User: How does an antibody grip a mostly helical site where greasy side chains lie among charged ones? The target is a YdhG-like domain-containing protein from Asticcacaulis.

Target: MSDHYPLYIALRGLMVRAAPTMQIAKDALGELTLNVARDVMNAKDPVWFGSVRLSGSNVSYYLPPLAAREGRDLIVPEGLKRLSTSKTCFVFHDQNPDRFVELEALTRAAADRFAGATRAA

Starting Fv: VH: QVQLVQSGAEVKKPGSSVKVSCKASGGSISSSAVSWVRQAPGQGLEWMGGIYLSLGLINYAQKFQGRVTITADESTSTAYMELSSLRSEDTAVYYCARKIGYESETSADVWGQGTTVTVSS VL: QSVLTQPPSVSEAPRQRVTISCSGSSSNIGFDGVNWYQQLPGKAPKLLIYYDELRPSGVSDRFSGSKSGTSASLAISGLQSEDEADYYCAAWDFRNMASVFGGGTQLTVL

Predicted starting complex, target first:
């Protein structure tokens, strides 16, 4: 574990709290991975929802729905775009509360896409 | 639609403490960040500290470290700021401000009306 | 005094353009987004610009922001008497884990 473990714990907690309907696939050794619940997607294979990974002096936050059909209408706030290393990955170096509020809202909106996908219209 | 309503003006003696409340009306303070900012007469804005409510993560400005305590009560949608060991230079208007999440187009930055605290012997 | 440096006052004639500067460091303006606030006399501050250049809904496009390196600028075009106010820049400082404000700039429309 690196000296940046508190940042990892905060971002892990954020993802779990913002996406409570997702299933924990891994939660150990500086990695959290959430999958969409199998019965929600009616899929044979798990669908990756998100991950938080401790990596040296920073924490990577992965949100695959941003590149998926279900998340095509999600809008990424400018503050988070500046942390992007790819369409689905943000890299955090500190605990800026404004970025956390933005990330929580984006994660919750992404999670809701899967809940909305299984509901009758 | 969300408004922040702060507690009323206070007159305090040096050495005492003051606790200012900040209540959200028309919504909850969860999934937000609340900052406390003060302004002495004829002076500029000075950030005192803030809280990211979803995880209870608190930051204080170094100048106030050890004298300021920020708390929140999610059941009443109220944030609090307590400043101890008051001095005459703590005479100011105290504001709370709330960052609302991604779903607001503005990344809304809502401010309370301010609470005047006067410290005099 | 203030971590971010602003001129104490600026003035300009109606309908003209004015800029307000804000100077910081690599741990604040040079790292994260700059916000600008307008404070009318006797009122709470109001957000004008966030993330260096973005305007919240309801803020006139006469207000614009920019950033270069560790310096930011607020520009106000088509000056009107109701623009007379104090203006503050603010940013998160990752070294101090705190938000920091400029000292404020008083705008007079002459």
């Amino acid at each position: 574990m690196s000296d940046h473990y508190p940042l990892y714990i905060a971002l892990r907690g954020l993802m779990v709290r913002a996406a409570p309907t997702m299933q924990i696939a891994k939660d150990a050794l500086g990695e959290l991975t959430l999958n969409v619940a199998r019965d929600v997607m009616n899929a044979k294979d798990p669908v990756w929802f998100g991950s938080v990974r401790l990596s040296g002096s920073n924490v990577s936050y992965y949100l695959p729905p941003l590149a998926a059909r279900e998340g095509r209408d999600l809008i990424v706030p400018e503050g988070l775009k500046r942390l992007s290393t790819s369409k689905t990955c943000f890299v955090f170096h500190d605990q800026n509360p404004d970025r956390f509020v933005e990330l929580e809202a984006l994660t919750r909106a992404a999670a809701d896409r899967f809940a909305g996908a299984t509901r009758a219209a | 639609q969300v408004q922040l309503v702060q507690s009323g003006a206070e007159v305090k003696k040096p050495g005492s403490s003051v606790k200012v409340s900040c209540k959200a009306s028309g919504g909850s303070i969860s999934s937000s960040a609340v900052s406390w900012v003060r302004q002495a007469p004829g002076q500029g804005l000075e950030w005192m500290g803030g809280i990211y409510l979803s995880l209870g993560l608190i930051n204080y400005a170094q100048k106030f470290q050890g004298r300021v305590t920020i708390t929140a009560d999610e059941s009443t949608s109220t944030a609090y700021m307590e400043l101890s060991s008051l001095r005459s230079e703590d005479t100011a208007v105290y504001y709370c401000a709330r960052k609302i999440g991604y779903e607001s187009e503005t990344s809304a930055d809502v401010w309370g009306q301010g609470t005047t605290v006067t410290v005099s012997s | 005094q203030s971590v971010l440096t602003q001129p104490p006052s600026v003035s300009e004639a109606p309908r003209q353009r004015v800029t307000i500067s804000c100077s910081g460091s690599s741990s604040n303006i040079g790292f994260d987004g700059v916000n600008w606030y307008q404070q009318l006399p006797g009122k709470a501050p109001k957000l004008l610009i966030y993330y260096d250049e973005l305007r919240p809904s309801g803020v006139s496009d006469r207000f614009s922001g920019s950033k270069s390196g560790t310096s930011a600028s607020l520009a106000i075009s088509g000056l009107q008497s109701e623009d007379e106010a104090d203006y503050y820049c603010a940013a998160w400082d990752f070294r101090n884990m705190a938000s920091v404000f400029g000292g404020g700039t008083q705008l007079t429309v002459l």

Advisor: It has to cover the nonpolar patches while giving nearby charges suitable partners. All structures and outcomes here are computed, without experimental confirmation. Numbering is sequential along each chain. Binder residues carry VH or VL; the others belong to the target.

User: How does VL p.Tyr51Trp/p.Trp92Phe affect recognition?

Advisor: Predicted recognition suffers badly. VL Tyr51 lies against Glu78 and Gly79 and hydrogen-bonds to Arg99 and Glu102, while VL Trp92 covers Asn96 and Pro97. Losing the tyrosine hydroxyl or shrinking the other ring could matter, but the variant has no reliable pose to inspect.

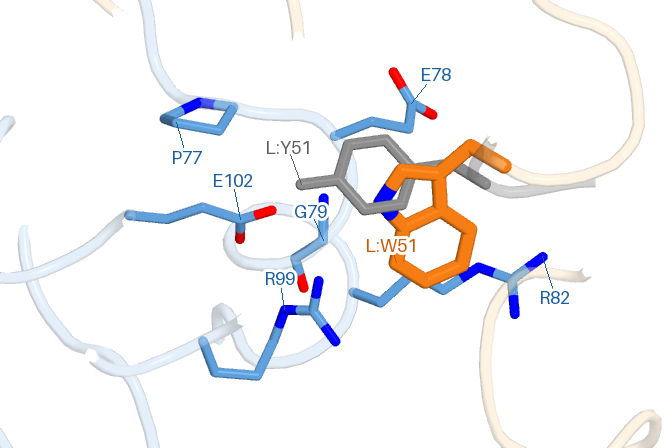
VL p.Tyr51Trp near Glu78, Arg99 and Glu102, with the old side chain gray, the new one orange and target residues blue. In every panel, a dashed line is a polar contact in that particular model; the text counts only contacts that most of the models share.

User: Which binds more tightly, VH p.Ser54Asp with VL p.Leu54His, or the working design?

Advisor: The working design, by a wide predicted margin. VH Ser54 hydrogen-bonds to Arg17 and Glu104, and VL Leu54 touches Glu78. The variant's placement is uncertain, though aspartate might repel Glu104.

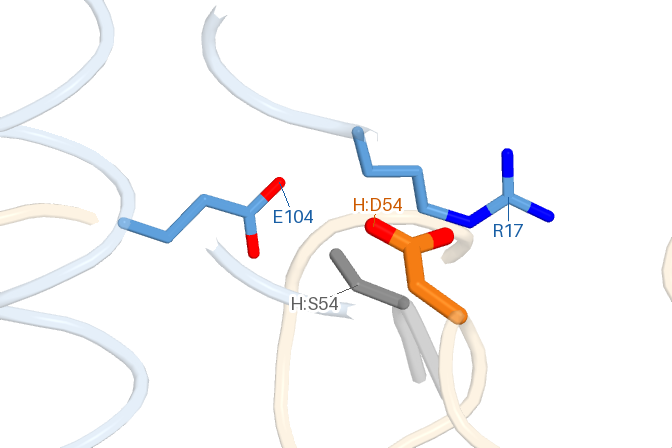
VH p.Ser54Asp beside Arg17 and Glu104.

User: Should I worry about VH p.Leu55Pro with VL p.Tyr51Asn?

Advisor: Yes, binding is predicted to worsen sharply. VH Leu55 normally covers Ala10, Gly13 and Leu14. No dependable pose emerges; proline may distort that loop, and asparagine lacks the reach of VL Tyr51.

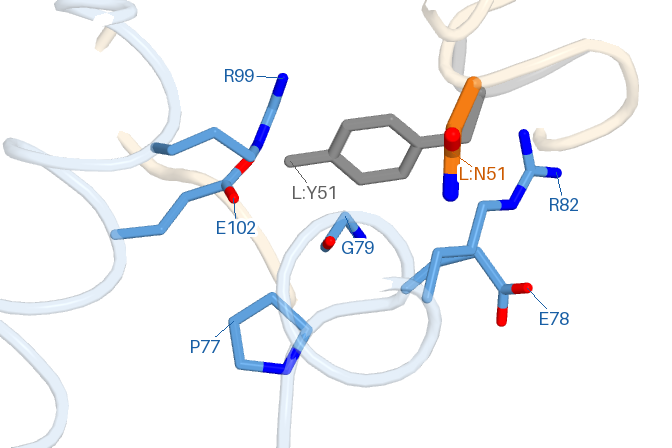
VL p.Tyr51Asn laid onto the earlier pose, near Arg99 and Glu102.

User: Is binding impaired by VH p.Leu57Asn with VL p.Phe94Asn?

Advisor: Yes, in the prediction. VH position 57 trades packing on Phe100 for a hydrogen bond to Gln95, while VL position 94 still touches Asp94. An exposed hydrogen bond may poorly repay lost nonpolar contact.

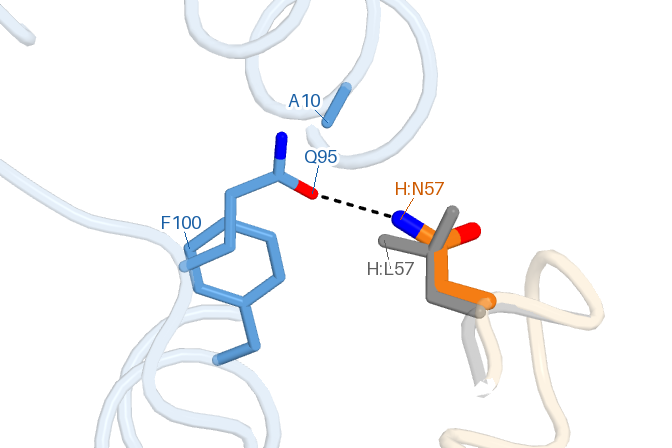
VH p.Leu57Asn near Gln95 and Phe100.

User: Is VH p.Ser31Leu/p.Leu55Gln stronger or weaker?

Advisor: Much weaker, as modelled, with no trustworthy pose. VH Ser31 sits against Glu104 and VH Leu55 against Leu14, so the pair plausibly puts grease beside a charge and an amide beside grease.

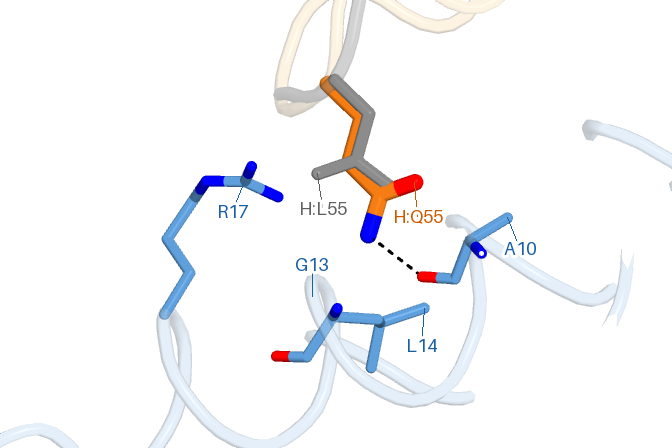
VH p.Leu55Gln near Ala10, Gly13 and Leu14.

User: Is VH p.Asn59Lys with VL p.Phe94Leu likely to strengthen binding?

Advisor: No, it is expected to weaken it greatly. VH Asn59 has no lasting target contact, and VL Phe94 rests on Asp94. The variant cannot be placed confidently, and these contacts leave the loss unexplained.

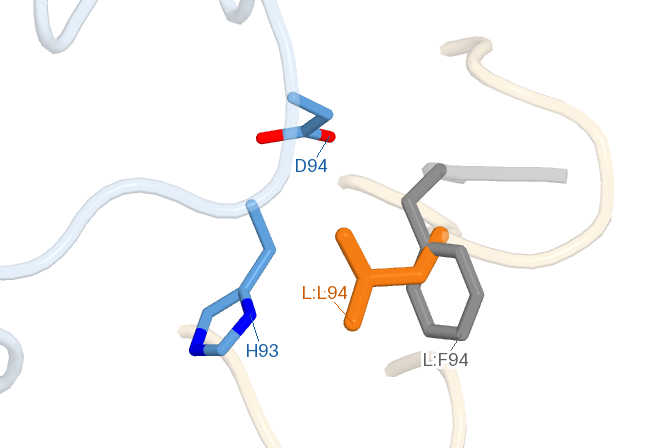
VL p.Phe94Leu beside His93 and Asp94.

User: What does VH p.Tyr102Trp with VL p.Trp92Thr do to recognition?

Advisor: Predicted recognition falls steeply, leaving no credible pose. VH Tyr102 fits among Ile75, Pro77, Ala105 and Leu106. Tryptophan may crowd them, while threonine would cover less of Asn96 and Pro97 than VL Trp92 does.

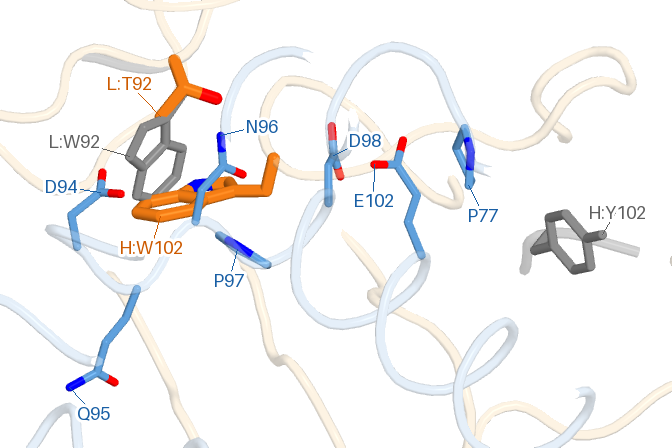
VH p.Tyr102Trp and VL p.Trp92Thr laid onto the earlier pose, near Pro77, Asn96 and Pro97.

User: Which binds better, VH p.Leu55Val with VL p.Tyr51Gln, or the working design?

Advisor: The prediction strongly favors the working design. The variant's pose is unresolved, but valine may fall short of Leu14, and glutamine offers no ring to lay against Gly79 and Arg99.

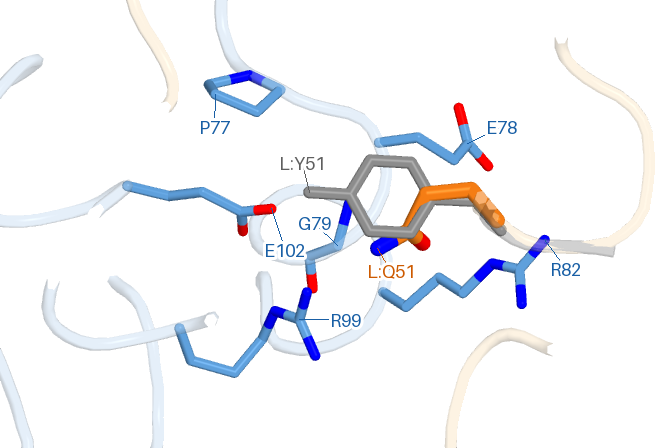
VL p.Tyr51Gln laid onto the earlier pose, near Gly79 and Arg99.

User: Could VH p.Tyr52Met with VL p.Leu54Met harm binding?

Advisor: Yes, predicted binding worsens. VH Tyr52 packs against Leu14, Phe100 and Val101 and hydrogen-bonds to Glu104. Methionine gives up Leu14 and that bond, while VL Met54 keeps the Glu78 contact. This suggests VH position 52 benefits from a ring with a polar tip.

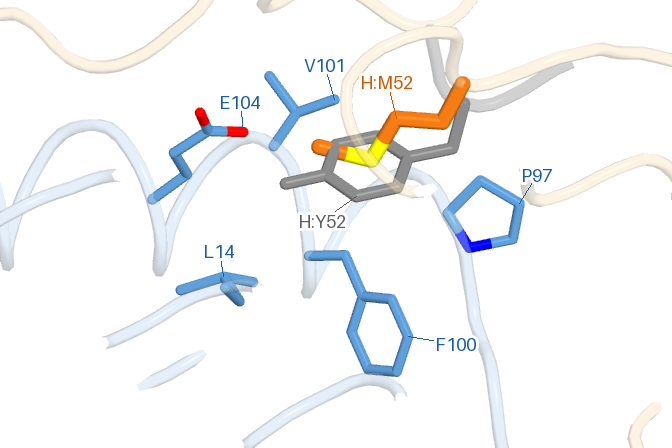
VH p.Tyr52Met among Leu14, Phe100, Val101 and Glu104.

User: Does VH p.Tyr52Lys with VL p.Phe94Tyr impair binding?

Advisor: Yes, it is modelled as weaker. VH Lys52 forms a salt bridge with Glu104 but loses Leu14 and Phe100; VL Tyr94 adds contact with Met1. Charge pairing apparently cannot replace the ring's packing, though either substitution could contribute.

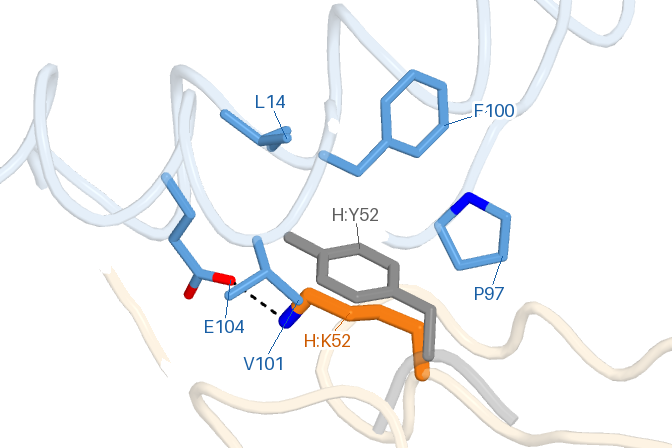
VH p.Tyr52Lys near Phe100, Val101 and Glu104.

User: Stronger or weaker with VH p.Tyr102Phe and VL p.Phe94Leu?

Advisor: Far weaker, by prediction. VH Phe102 keeps Pro77, Ala105 and Leu106, losing only Ile75, and VL Leu94 still meets Asp94. Such small differences don't explain the drop.

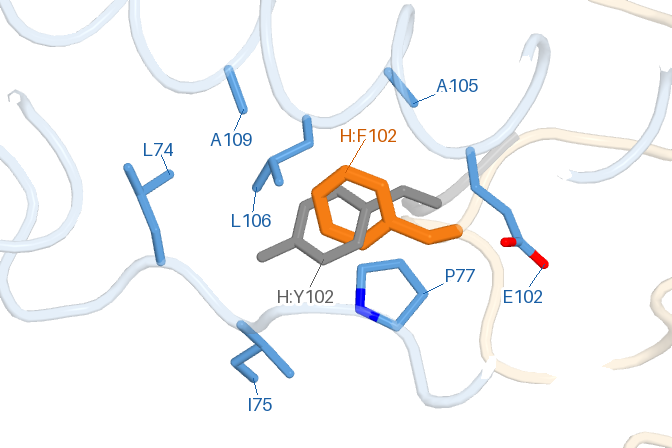
VH p.Tyr102Phe near Ile75, Pro77, Ala105 and Leu106.

User: Is VL p.Leu54Trp/p.Met97Glu likely to strengthen binding?

Advisor: Yes, predicted binding improves, and this becomes the working design. VL Trp54 packs on Glu78 as leucine did, perhaps more broadly, while VL Tyr51 leaves that residue. VL position 97 makes no steady contact before or after. Neither substitution can be credited alone.

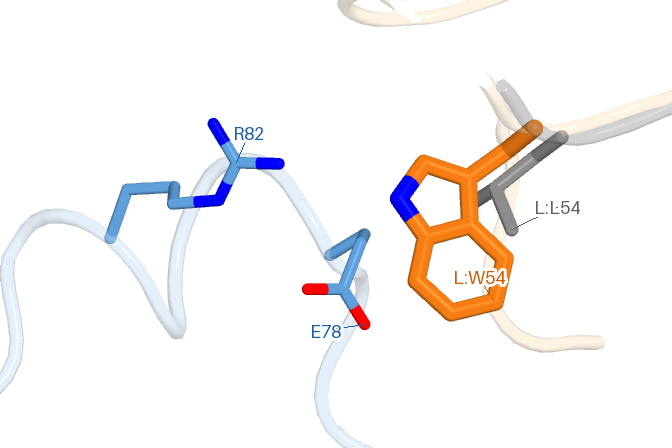
VL p.Leu54Trp beside Glu78 and Arg82.

User: How is recognition affected by VH p.Ser32Arg with VL p.Tyr50Lys?

Advisor: It suffers greatly in the prediction, with no settled pose. VH Ser32 only grazes Val101, but the framework residue VL Tyr50 packs on Glu78 and hydrogen-bonds to Glu102 and the Gly79 backbone. Lysine may not reproduce that geometry, and arginine may be too bulky.

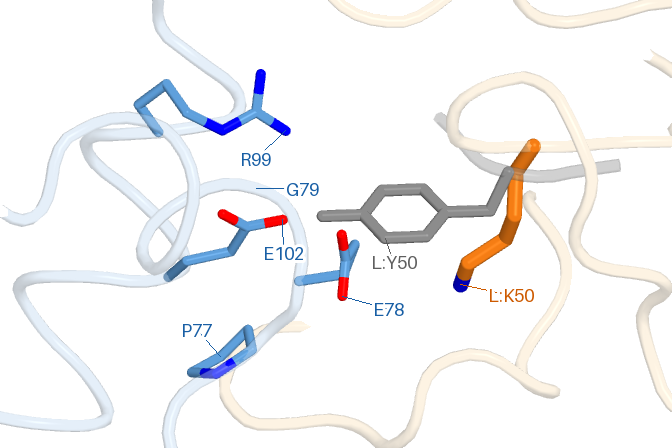
VL p.Tyr50Lys near Glu78, Gly79 and Glu102.

User: Which binds more tightly, VH p.Ser31His/p.Lys99Tyr or the working design?

Advisor: The working design is predicted to, by far. In it, VH Ser31 hydrogen-bonds to Glu104, and VH Lys99 lies against Asp98 and forms a salt bridge with Glu102. The variant has no convincing pose; removing a positive charge between two acids is a plausible cause.

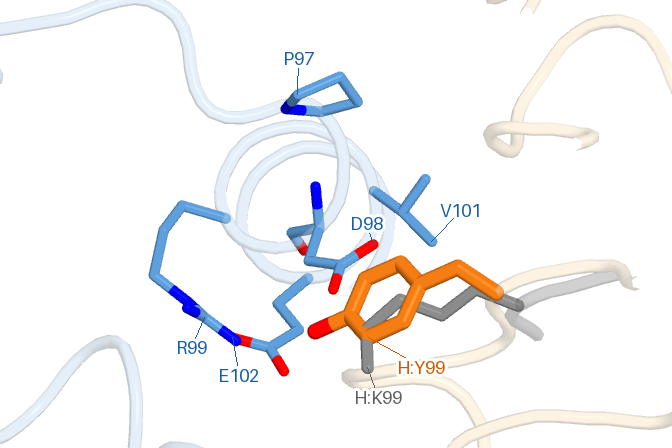
VH p.Lys99Tyr laid onto the earlier pose, near Asp98 and Glu102.

User: Is VH p.Ile100Leu with VL p.Tyr51Trp cause for concern?

Advisor: Yes, computed binding is much worse. VH position 100 loses a glancing touch on Val101. VL Trp51 keeps Gly79, Arg82 and Arg99 and adds Glu78, so the contacts offer little explanation. Touching more residues need not mean fitting better.

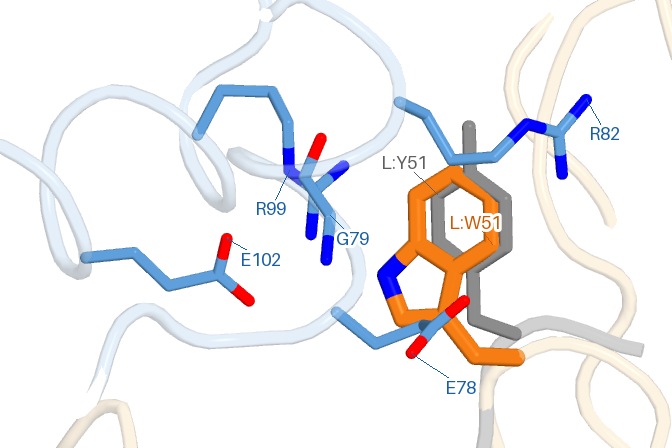
VL p.Tyr51Trp near Glu78, Gly79, Arg82 and Arg99.

User: Is binding impaired by VH p.Tyr102Thr/p.Ser107Pro?

Advisor: No, it is predicted to improve, and both substitutions join the working design. VH Tyr102 by now only brushes Pro77 and Ala105; threonine brushes just Ala105. VH Pro107 gives up serine's hydrogen bond to Glu102 and skims Val101. Meanwhile VH Lys99 gains a salt bridge with Asp98 and escapes the like charge of Arg99, and VH Leu55 reaches Phe100. The pair may help by reshaping the loop.

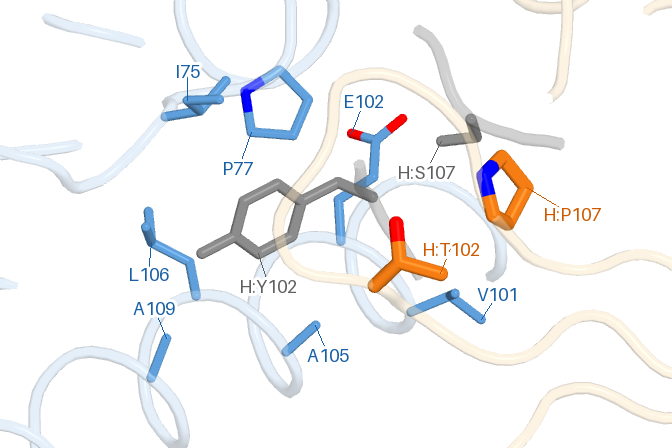
VH p.Tyr102Thr/p.Ser107Pro near Pro77, Val101, Glu102 and Ala105.

User: Is VH p.Leu57Phe with VL p.Tyr50Ser stronger or weaker?

Advisor: Considerably weaker, as predicted. VH Phe57 keeps Phe100 and adds Gln95, but VL Ser50 loses tyrosine's hydrogen bonds to Arg99 and Glu102, probably being too short. VH Glu103 also loses its salt bridge with Arg113.

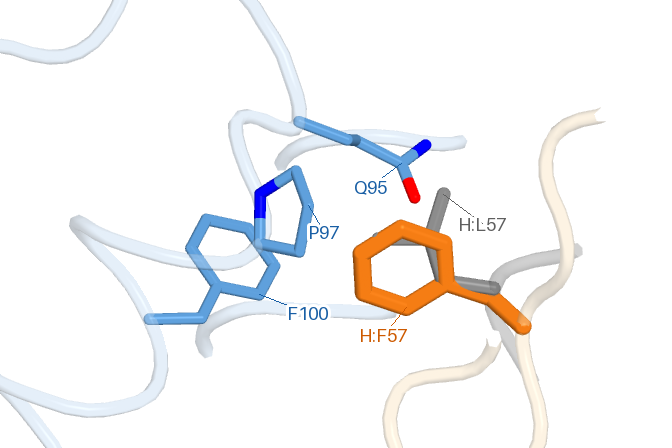
VH p.Leu57Phe near Gln95, Pro97 and Phe100.

User: Which design is best overall?

Advisor: The one carrying VH p.Tyr102Thr/p.Ser107Pro and VL p.Leu54Trp/p.Met97Glu. It is predicted to bind far better than the starting Fv, with a confidently modelled interface.

Final Fv: VH: QVQLVQSGAEVKKPGSSVKVSCKASGGSISSSAVSWVRQAPGQGLEWMGGIYLSLGLINYAQKFQGRVTITADESTSTAYMELSSLRSEDTAVYYCARKIGTESETPADVWGQGTTVTVSS VL: QSVLTQPPSVSEAPRQRVTISCSGSSSNIGFDGVNWYQQLPGKAPKLLIYYDEWRPSGVSDRFSGSKSGTSASLAISGLQSEDEADYYCAAWDFRNEASVFGGGTQLTVL

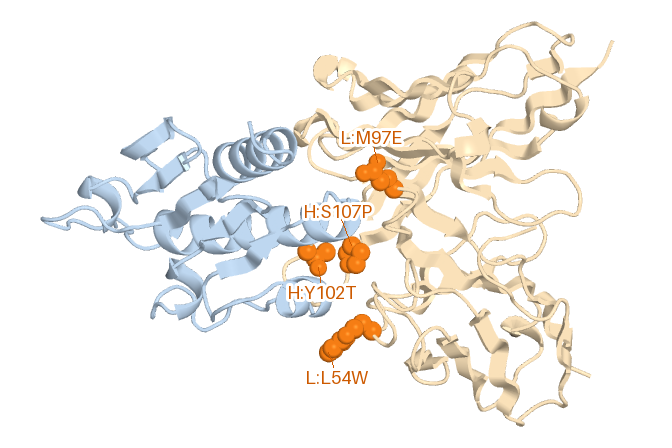
The final complex, with the target pale blue, the binder pale orange and side chains that differ from the start as orange spheres.

User: What does this target want from a binder?

Advisor: The predictions favor nonpolar cover for Leu14, Phe100 and Val101, supplied by VH Leu55, VH Leu57 and VH Tyr52, whose hydroxyl also reaches Glu104. They favor tyrosines at VL positions 50 and 51 around Arg99 and Glu102, and VL Trp92 over Asn96 and Pro97. Complementary charges complete the interface: VH Lys99 with Asp98, VH Glu103 with Arg113, and VL Asp32 with Arg99.

They argue against shortening or adding polarity to those leucines, replacing those aromatics, or enlarging VH Ser31 beside Glu104. The gains come from positions with little direct contact in the final model. Because every variant pairs two substitutions, each single-position preference remains an inference.